# Mutating a minibinder against a YceI-like domain-containing protein

The target is a lipid/polyisoprenoid-binding YceI-like domain-containing protein from Bacteroidota, and the sequence used here may be just one domain of it.

Target sequence: METILKSSKDNKIVKQNIKLVDGLFTPSDASDIVNSVLDVKINHHKLKRLSITEGNSKDLCEYDNGRITELIDAKLDAKSFFSDAKLKGKKLKIEGTISISIQD

Starting binder, 87 residues: SELAEEQLLELLLRFARRRARRGASKEEIFEFLQGKMRRFFRDDDEDDDDSDRAFARQLRLFLRRLNEIFENEPPSERERRRRRRRQ

Predicted structure:
């Protein structure tokens, strides 16, 4: 029951849920989906790092470097999980909802 | 991905135009920004053949666009750049 226009009486929308993925997948399909999402996030931080260092070549970019490391580690952890499921001939359930709220 | 590659190319061209306006030569800009491009593709996935192909494609596109920038440069900017290079 995650509908878009829940607050019509107040004439504004303060929260939105988007069901991004929900289903049963082969390990290969699950890998494609999860890696694609993680790669989008990694590339976002790489582009931010590039912009920051163009303005200041000495910036350590600790936040963006840290996020890139965390996301790459997540890909490695997921790879191990998907490989195990593939060897066992199992499918994987993936559930993901994006929750968006307006912040004052 | 194609979206990230488009964003990278646009960003590097923005940097290239800024550096050109500050007097950098085409060769200086290419050498410097090629390094930034290489790092973008080489992060922790160094052995990925798809990453190498994406880098080569992007490098060719960047050089083509960089040549266009300098071919369309106003004469006054070209003259100022020549003076700077002689110093």
């Amino acid at each position: 029951m995650e509908t878009i226009l829940k607050s019509s009486k107040d004439n504004k929308i303060v929260k939105q849920n988007i069901k991004l993925v929900d289903g049963l997948f082969t390990p290969s399909d699950a890998s494609d989906i999860v890696n694609s999402v993680l790669d989008v996030k990694i590339n976002h931080h790489k582009l931010k790092r590039l912009s920051i260092t163009e303005g200041n070549s000495k910036d350590l970019c600790e936040y963006d470097n840290g996020r890139i490391t965390e996301l790459i580690d997540a890909k490695l952890d997921a790879k191990s999980f998907f490989s195990d499921a593939k060897l066992k001939g199992k499918k994987l359930k993936i559930e993901g909802t994006i929750s968006i709220s307006i912040q004052d | 991905s194609e979206l990230a590659e488009e964003q990278l190319l646009e960003l590097l061209l923005r940097f290239a135009r800024r550096r050109a306006r500050r007097g950098a030569s085409k060769e200086e800009i290419f050498e410097f920004l090629q390094g930034k491009m290489r790092r973008f593709f080489r992060d922790d996935d160094e052995d990925d053949d798809d990453s190498d192909r994406a880098f080569a494609r992007q490098l060719r596109l960047f050089l083509r666009r960089l040549n266009e920038i300098f071919e369309n440069e106003p004469p006054s900017e070209r003259e100022r750049r020549r003076r700077r290079r002689r110093q």

The site is a helical surface where the target's Leu47 and Leu50 lie among polar residues, including Asn43, Lys46, Arg49, Thr53 and Glu54. The binder faces it with helices 1 and 2. All structures and binding effects here come from computation, not measurement.

Every mutation is in the binder. Each mutant is built on and compared with the running best, initially the starting design.

## Histidine in place of Arg18, alanine in place of Phe40

This mutant should bind the target far less avidly than the running best. Arg18, in helix 1, originally forms a salt bridge with target Glu54. Phe40, in helix 2, rests against target Asn43, Lys46 and Leu47, with a backbone hydrogen bond to Lys46. The mutant cannot be placed reliably on the target. Losing either the charge or the large ring could be responsible.

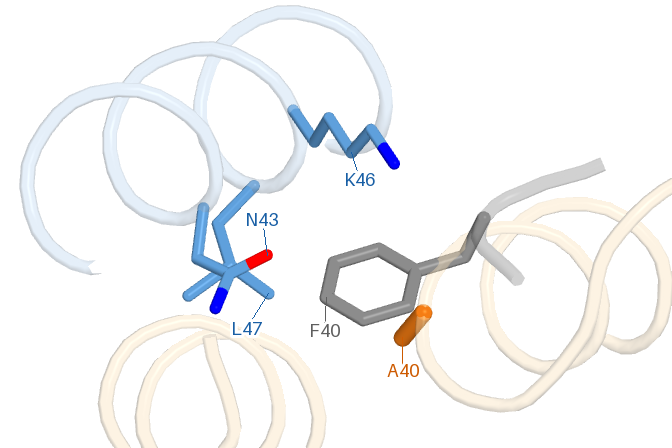
Alanine (new side chain, orange) in place of Phe40 (old, gray), overlaid on the earlier pose beside target Asn43, Lys46 and Leu47 (blue). These views use one predicted model apiece and draw its polar contacts as dashes; a bond that most other predictions lack is treated as absent in the text.

## Lysine in place of Phe15

This mutation seems to diminish predicted affinity sharply. Phe15, in helix 1, lies against target Leu50 and Glu54, and with lysine no dependable binding mode emerges. Lysine could in principle pair with the glutamate, but a broad nonpolar face over the leucine probably matters more.

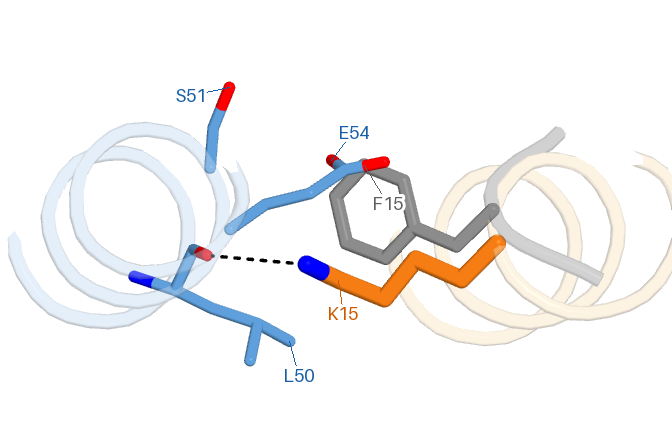
Lysine in place of Phe15, with target Leu50, Ser51 and Glu54.

## Tyrosine in place of Phe32, asparagine in place of Asp43

The prediction is essentially no change in binding, so neither mutation is kept. In helix 2, Phe32 only grazes target Glu54, whereas tyrosine hydrogen-bonds to it. Meanwhile, the neutral asparagine gives up Asp43's salt bridge to target Arg49 and just brushes Lys46. The gain and loss may cancel.

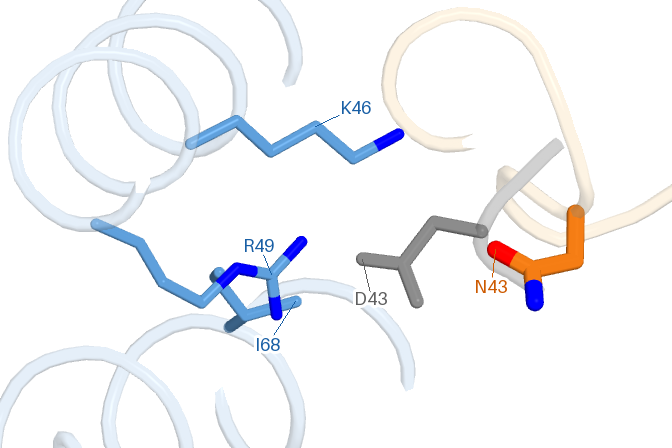
Asparagine in place of Asp43, with target Lys46, Arg49 and Ile68.

## Glutamine in place of Ser1, asparagine in place of Ala4

This mutant is expected to bind less avidly. At the binder's N-terminus, glutamine loses serine's faint contact with target Asn43. In helix 1, asparagine sits against that same residue, as alanine does. These small differences do not explain the decline.

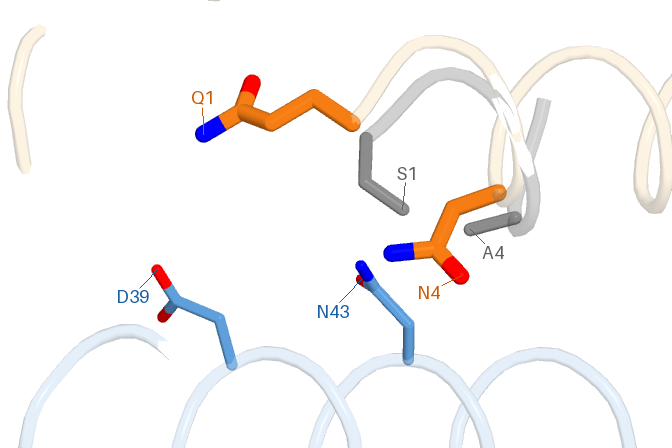
Asparagine in place of Ala4 and glutamine in place of Ser1, with target Asp39 and Asn43.

## Leucine in place of Phe32, glutamine in place of Arg39

The pair seems to enhance predicted affinity, and this mutant becomes the running best. Both positions are in helix 2. Leucine drops the ring's marginal contact with target Glu54, while glutamine grazes target Arg49, where arginine has no stable contact.

Elsewhere, binder Leu11, Arg18 and Lys36 lose their respective contacts with target Leu50, Glu54 and Thr53, so the contacts do not account for the gain. Removing a positive charge near Arg49 might help, but neither mutation is tested alone.

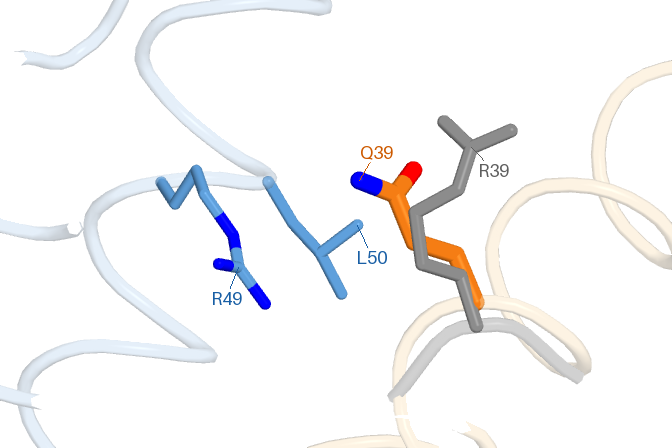
Glutamine in place of Arg39, with target Arg49 and Leu50.

## Tyrosine in place of Ala4, histidine in place of Gln39

The computed effect on binding is a decrease. Tyrosine keeps alanine's contact with target Asn43, and histidine skims target Arg49 much as glutamine does. Binder Leu11 regains target Leu50, but binder Phe40 loses Asn43. A bulky residue at position 4 may disturb the neighboring packing.

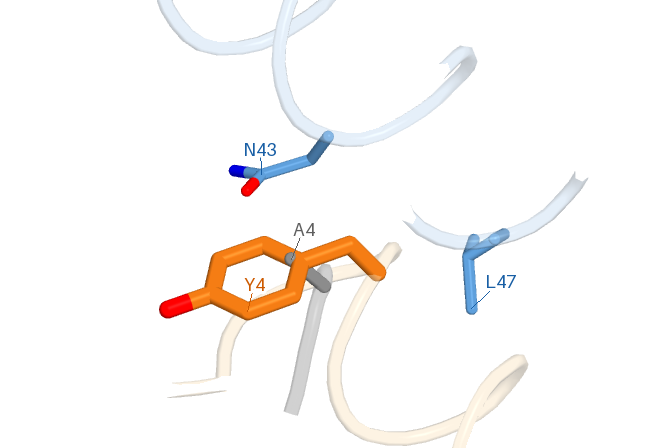
Tyrosine in place of Ala4, with target Asn43 and Leu47.

## Arginine in place of Leu11, valine in place of Phe40

This mutant is predicted to bind far less avidly. In the running best, Leu11 of helix 1 meets target Leu47, while Phe40 spans target Asn43, Lys46, Leu47 and Leu50. No convincing complex is found for the mutant. Putting a charge against the leucines and shrinking their aromatic cover are both plausible causes.

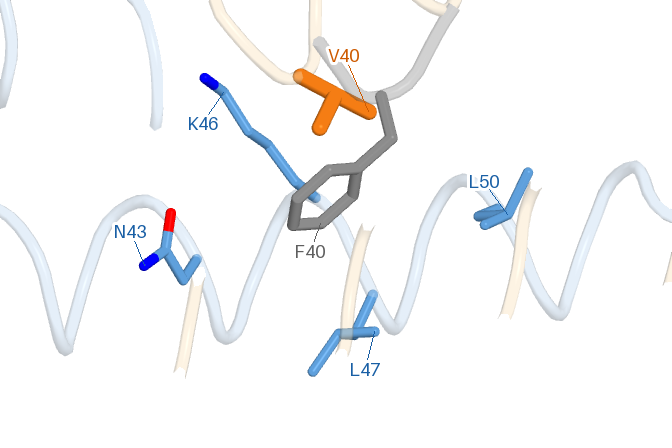
Valine in place of Phe40, with target Asn43, Lys46, Leu47 and Leu50.

## Isoleucine in place of Leu11, arginine in place of Phe15

These mutations seem to diminish modelled affinity greatly. Leu11 normally contacts target Leu47, and Phe15 covers target Leu50 and Glu54, but the mutant's placement is uncertain. The result echoes lysine at position 15, suggesting that a cation is a poor substitute for the ring, although isoleucine may contribute.

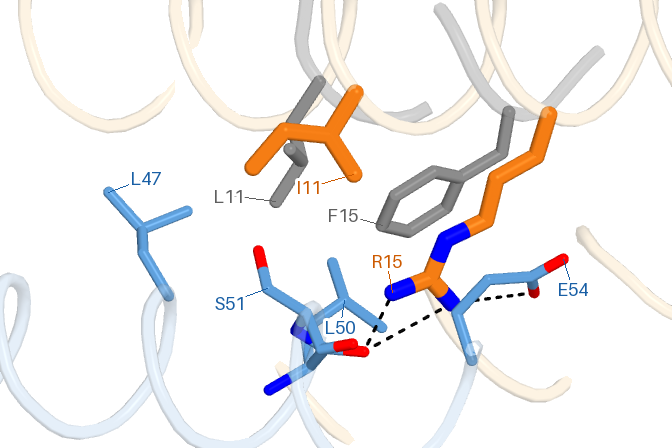
Arginine in place of Phe15 and isoleucine in place of Leu11, with target Leu47, Leu50, Ser51 and Glu54.

## Tyrosine in place of Leu33

The predicted change in binding is an increase, and Tyr33 joins Leu32 and Gln39 in the running best. Leucine at this helix 2 position makes no lasting contact with the target. Tyrosine both lies against target Glu54 and hydrogen-bonds to it. Its longer reach and hydroxyl donor apparently outweigh the loss of binder Lys36's salt bridge to the same glutamate.

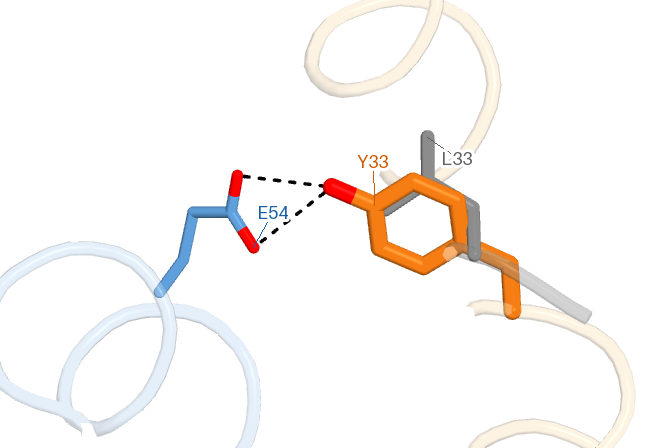
Tyrosine in place of Leu33, with target Glu54.

## Isoleucine in place of Arg19, tyrosine in place of Gln39

This mutant is expected to bind much less avidly. Isoleucine removes Arg19's salt bridge from helix 1 to target Glu54. Tyrosine leans on target Arg49, where Gln39 now makes no steady contact. Binder Arg18 also picks up Glu54, and binder Leu11 reaches target Leu50, yet these gains do not compensate. Arg19's bridge may be hard to replace, or a ring may be unwelcome at position 39.

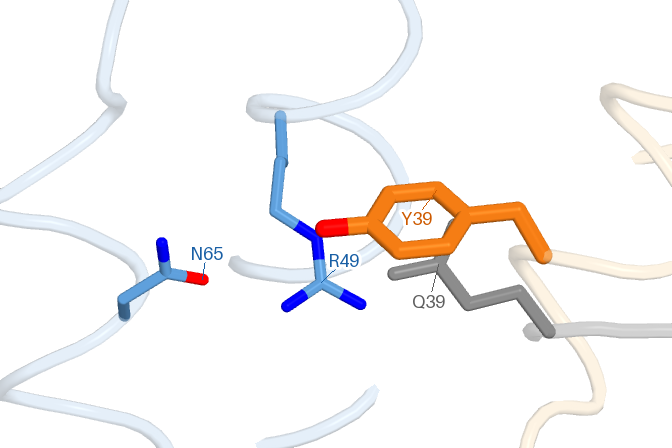
Tyrosine in place of Gln39, with target Arg49 and Asn65.

## Alanine in place of Leu8, proline in place of Asp43

Predicted affinity seems to fall steeply with this pair. Leu8, in helix 1, packs against target Leu47, whereas alanine scarcely reaches Leu47 and Leu50. Proline loses Asp43's contact with target Lys46 and its bridge to Arg49, and may also distort helix 2. New contacts from binder Leu11 and Leu12 to target Leu50, and from binder Arg18 to target Glu54, do not rescue it.

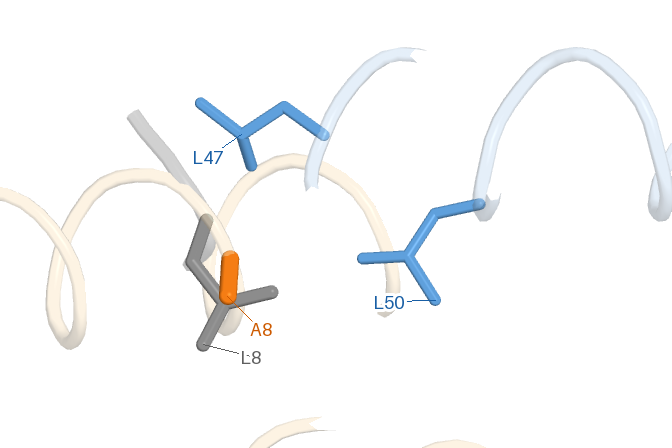
Alanine in place of Leu8, with target Leu47 and Leu50.

## Arginine in place of Tyr33

The computed result is a large decrease in binding. The tyrosine that touches and hydrogen-bonds to target Glu54 is gone, and the mutant has no trustworthy bound arrangement. Arginine looks like a natural partner for glutamate, but it may fit poorly or add too much positive charge where the binder already offers Arg18, Arg19 and Lys36.

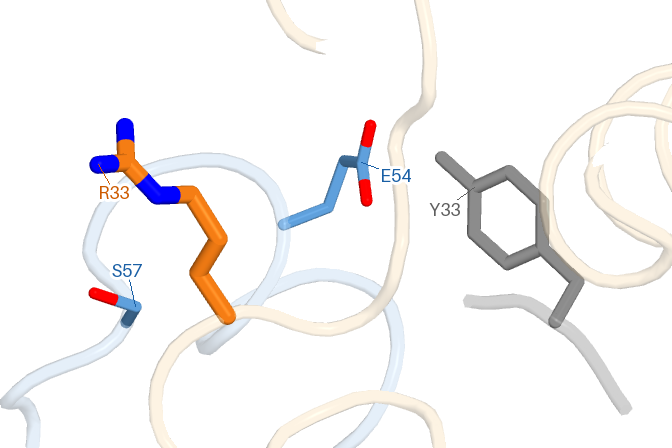
Arginine in place of Tyr33, overlaid on the earlier pose, with target Glu54 and Ser57.

## Lysine in place of Ala4

This mutant is predicted to bind less avidly. Lysine contacts target Asn43 just as alanine does. Binder Gln7 even gains a hydrogen bond to Asn43, and binder Leu11 and Phe40 reach target Leu50, so the contacts leave the loss unexplained. Still, this single mutation agrees with the asparagine and tyrosine mutants in suggesting that position 4 prefers a small residue.

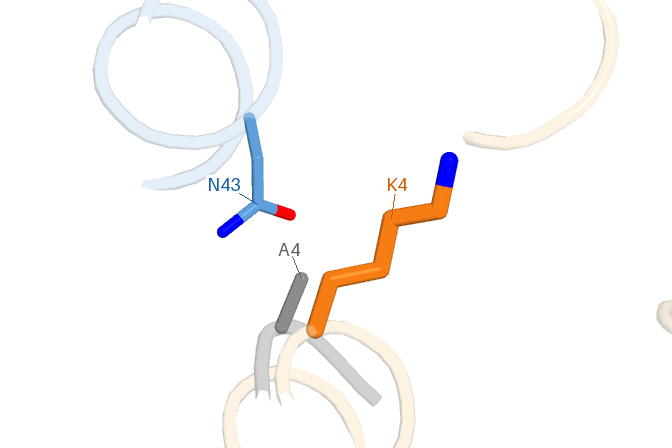
Lysine in place of Ala4, with target Asn43.

## Valine in place of Leu8, tryptophan in place of Asp43

The two mutations seem to diminish predicted affinity. Valine trades leucine's packing against target Leu47 for glancing contacts with Leu47 and Leu50. Tryptophan spreads over target Lys46, Arg49 and Ile68 but cannot keep the salt bridge. Binder Leu11, Arg18 and Lys36 recover target Leu50, Glu54 and Thr53, respectively, which apparently fails to offset the lost reach or charge.

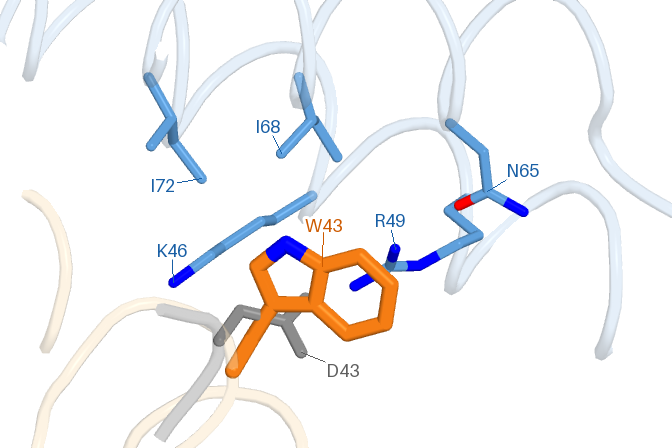
Tryptophan in place of Asp43, with target Lys46, Arg49, Asn65, Ile68 and Ile72.

## Glutamate in place of Gln7

No appreciable change in binding is predicted, and glutamine stays. Both side chains rest on target Leu47 from helix 1, probably because their shapes are so alike. An added salt bridge between binder Asp44 and target Lys46 brings no evident benefit.

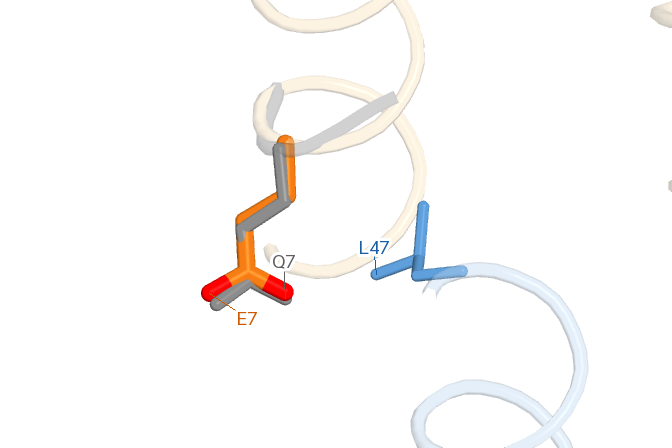
Glutamate in place of Gln7, with target Leu47.

## Alanine in place of Leu8, glutamine in place of Glu46

This mutant is expected to bind less avidly. Alanine again only skims target Leu47 and Leu50, although binder Leu11, Leu12 and Phe40 close in on Leu50. In a binder loop, glutamine loses Glu46's slight contact with target Lys75. Every mutant that shortens Leu8 fares worse, which suggests its length matters, though each carries a second mutation.

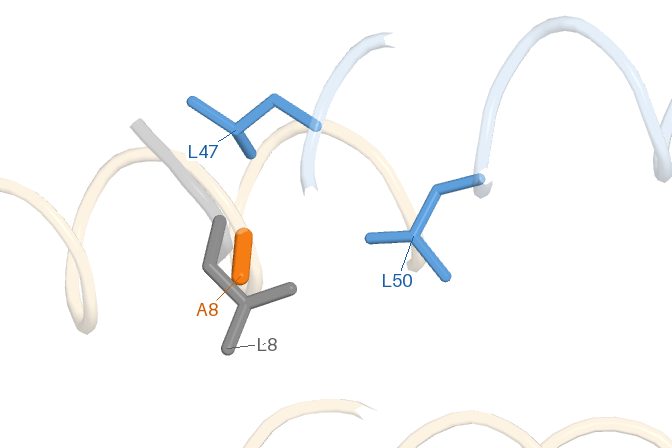
Alanine in place of Leu8, beside target Leu47 and Leu50.

## Tyrosine in place of Phe40, glutamate in place of Asp43

Together these seem to enhance predicted affinity, giving a new running best. Tyrosine keeps phenylalanine's packing and backbone hydrogen bond with target Lys46, and exchanges packing against target Asn43 and Leu47 for a hydrogen bond to Asn43. Glutamate preserves the contact with target Lys46 and the bridge to Arg49, while its longer chain reaches target Ile68.

Binder Gln7 also hydrogen-bonds to Asn43, and binder Leu11 covers both target leucines. Each mutation plausibly extends chemistry that already suits the site, but their contributions cannot be separated.

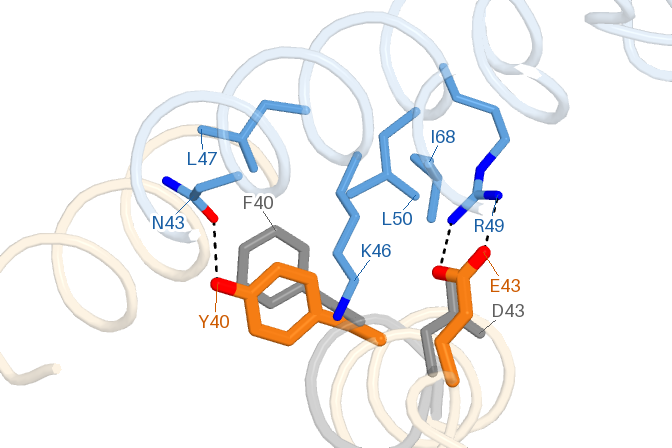
Tyrosine in place of Phe40 and glutamate in place of Asp43, with target Asn43, Lys46, Leu47, Arg49, Leu50 and Ile68.

## Alanine in place of Glu71, aspartate in place of Ser76

The computed change in binding is negligible, and the running best stands. These positions, in helices 3 and 4, make no persistent target contact before or after mutation.

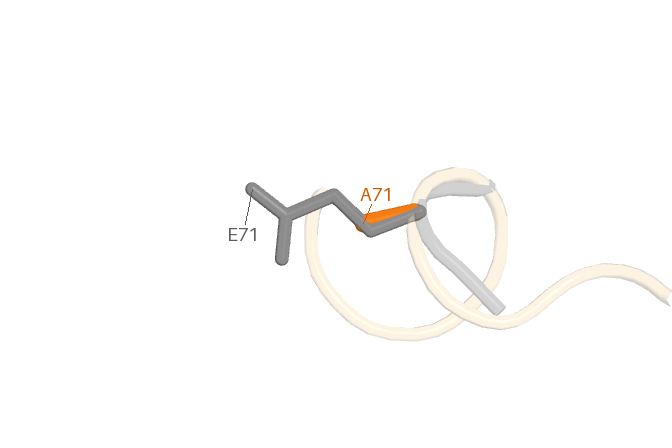
Alanine in place of Glu71, with no target residue close enough to draw.

## Alanine in place of Glu71, glutamate in place of Pro74

This mutant is predicted to bind about as well as the running best and is not kept. Neither position 71 nor loop position 74 engages the target with either side chain, which probably explains the indifference.

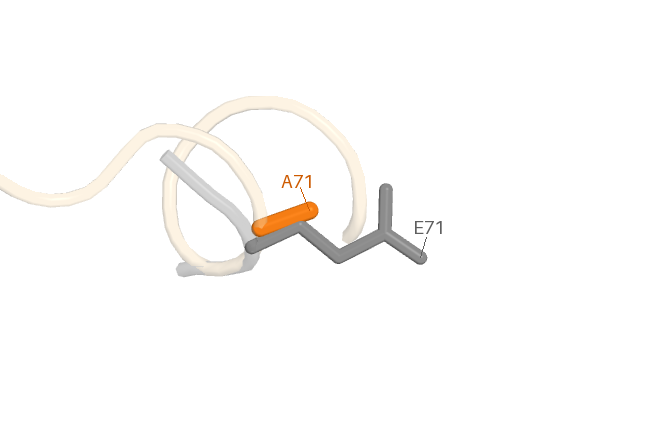
Alanine in place of Glu71, again with no target residue in range.

## The resulting design

The overall best carries leucine in place of Phe32, tyrosine in place of Leu33, glutamine in place of Arg39, tyrosine in place of Phe40 and glutamate in place of Asp43. It is predicted to bind far better than the start, with a confidently modelled interface.

Final sequence: SELAEEQLLELLLRFARRRARRGASKEEIFELYQGKMRQYFREDDEDDDDSDRAFARQLRLFLRRLNEIFENEPPSERERRRRRRRQ

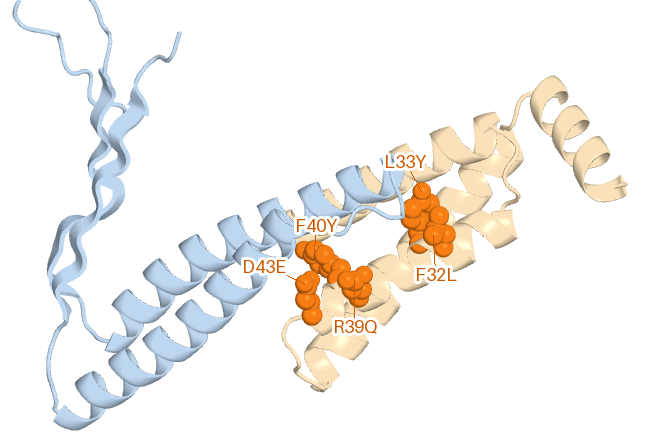
The final complex, with the target pale blue, the binder pale orange and side chains that differ from the start as orange spheres.

## What this target wants from a binder

On binder helix 1, the predictions favor nonpolar cover for target Leu47 and Leu50, supplied by leucines at 8 and 11 and phenylalanine at 15. Beside target Asn43, they favor a small residue at position 4, while position 7 accepts glutamine or glutamate.

Around that core, they favor well-placed polar partners. Target Glu54 takes a hydrogen bond from binder Tyr33, the only improvement traced to a single mutation, and a salt bridge from binder Arg19. Binder Lys36 lies across target Leu50 and hydrogen-bonds to Thr53. An aromatic residue at 40 and an acid at 43, best as tyrosine and glutamate together, serve target Asn43, Lys46, Arg49 and Ile68.

The predictions argue against positive charge at 15 or 33, however tempting the nearby glutamate looks, and against enlarging position 4. Less directly, since the evidence comes from double mutants, they also disfavor shrinking 8 or 40, charging 11, removing Arg19, and placing a ring at 39 or proline or tryptophan at 43.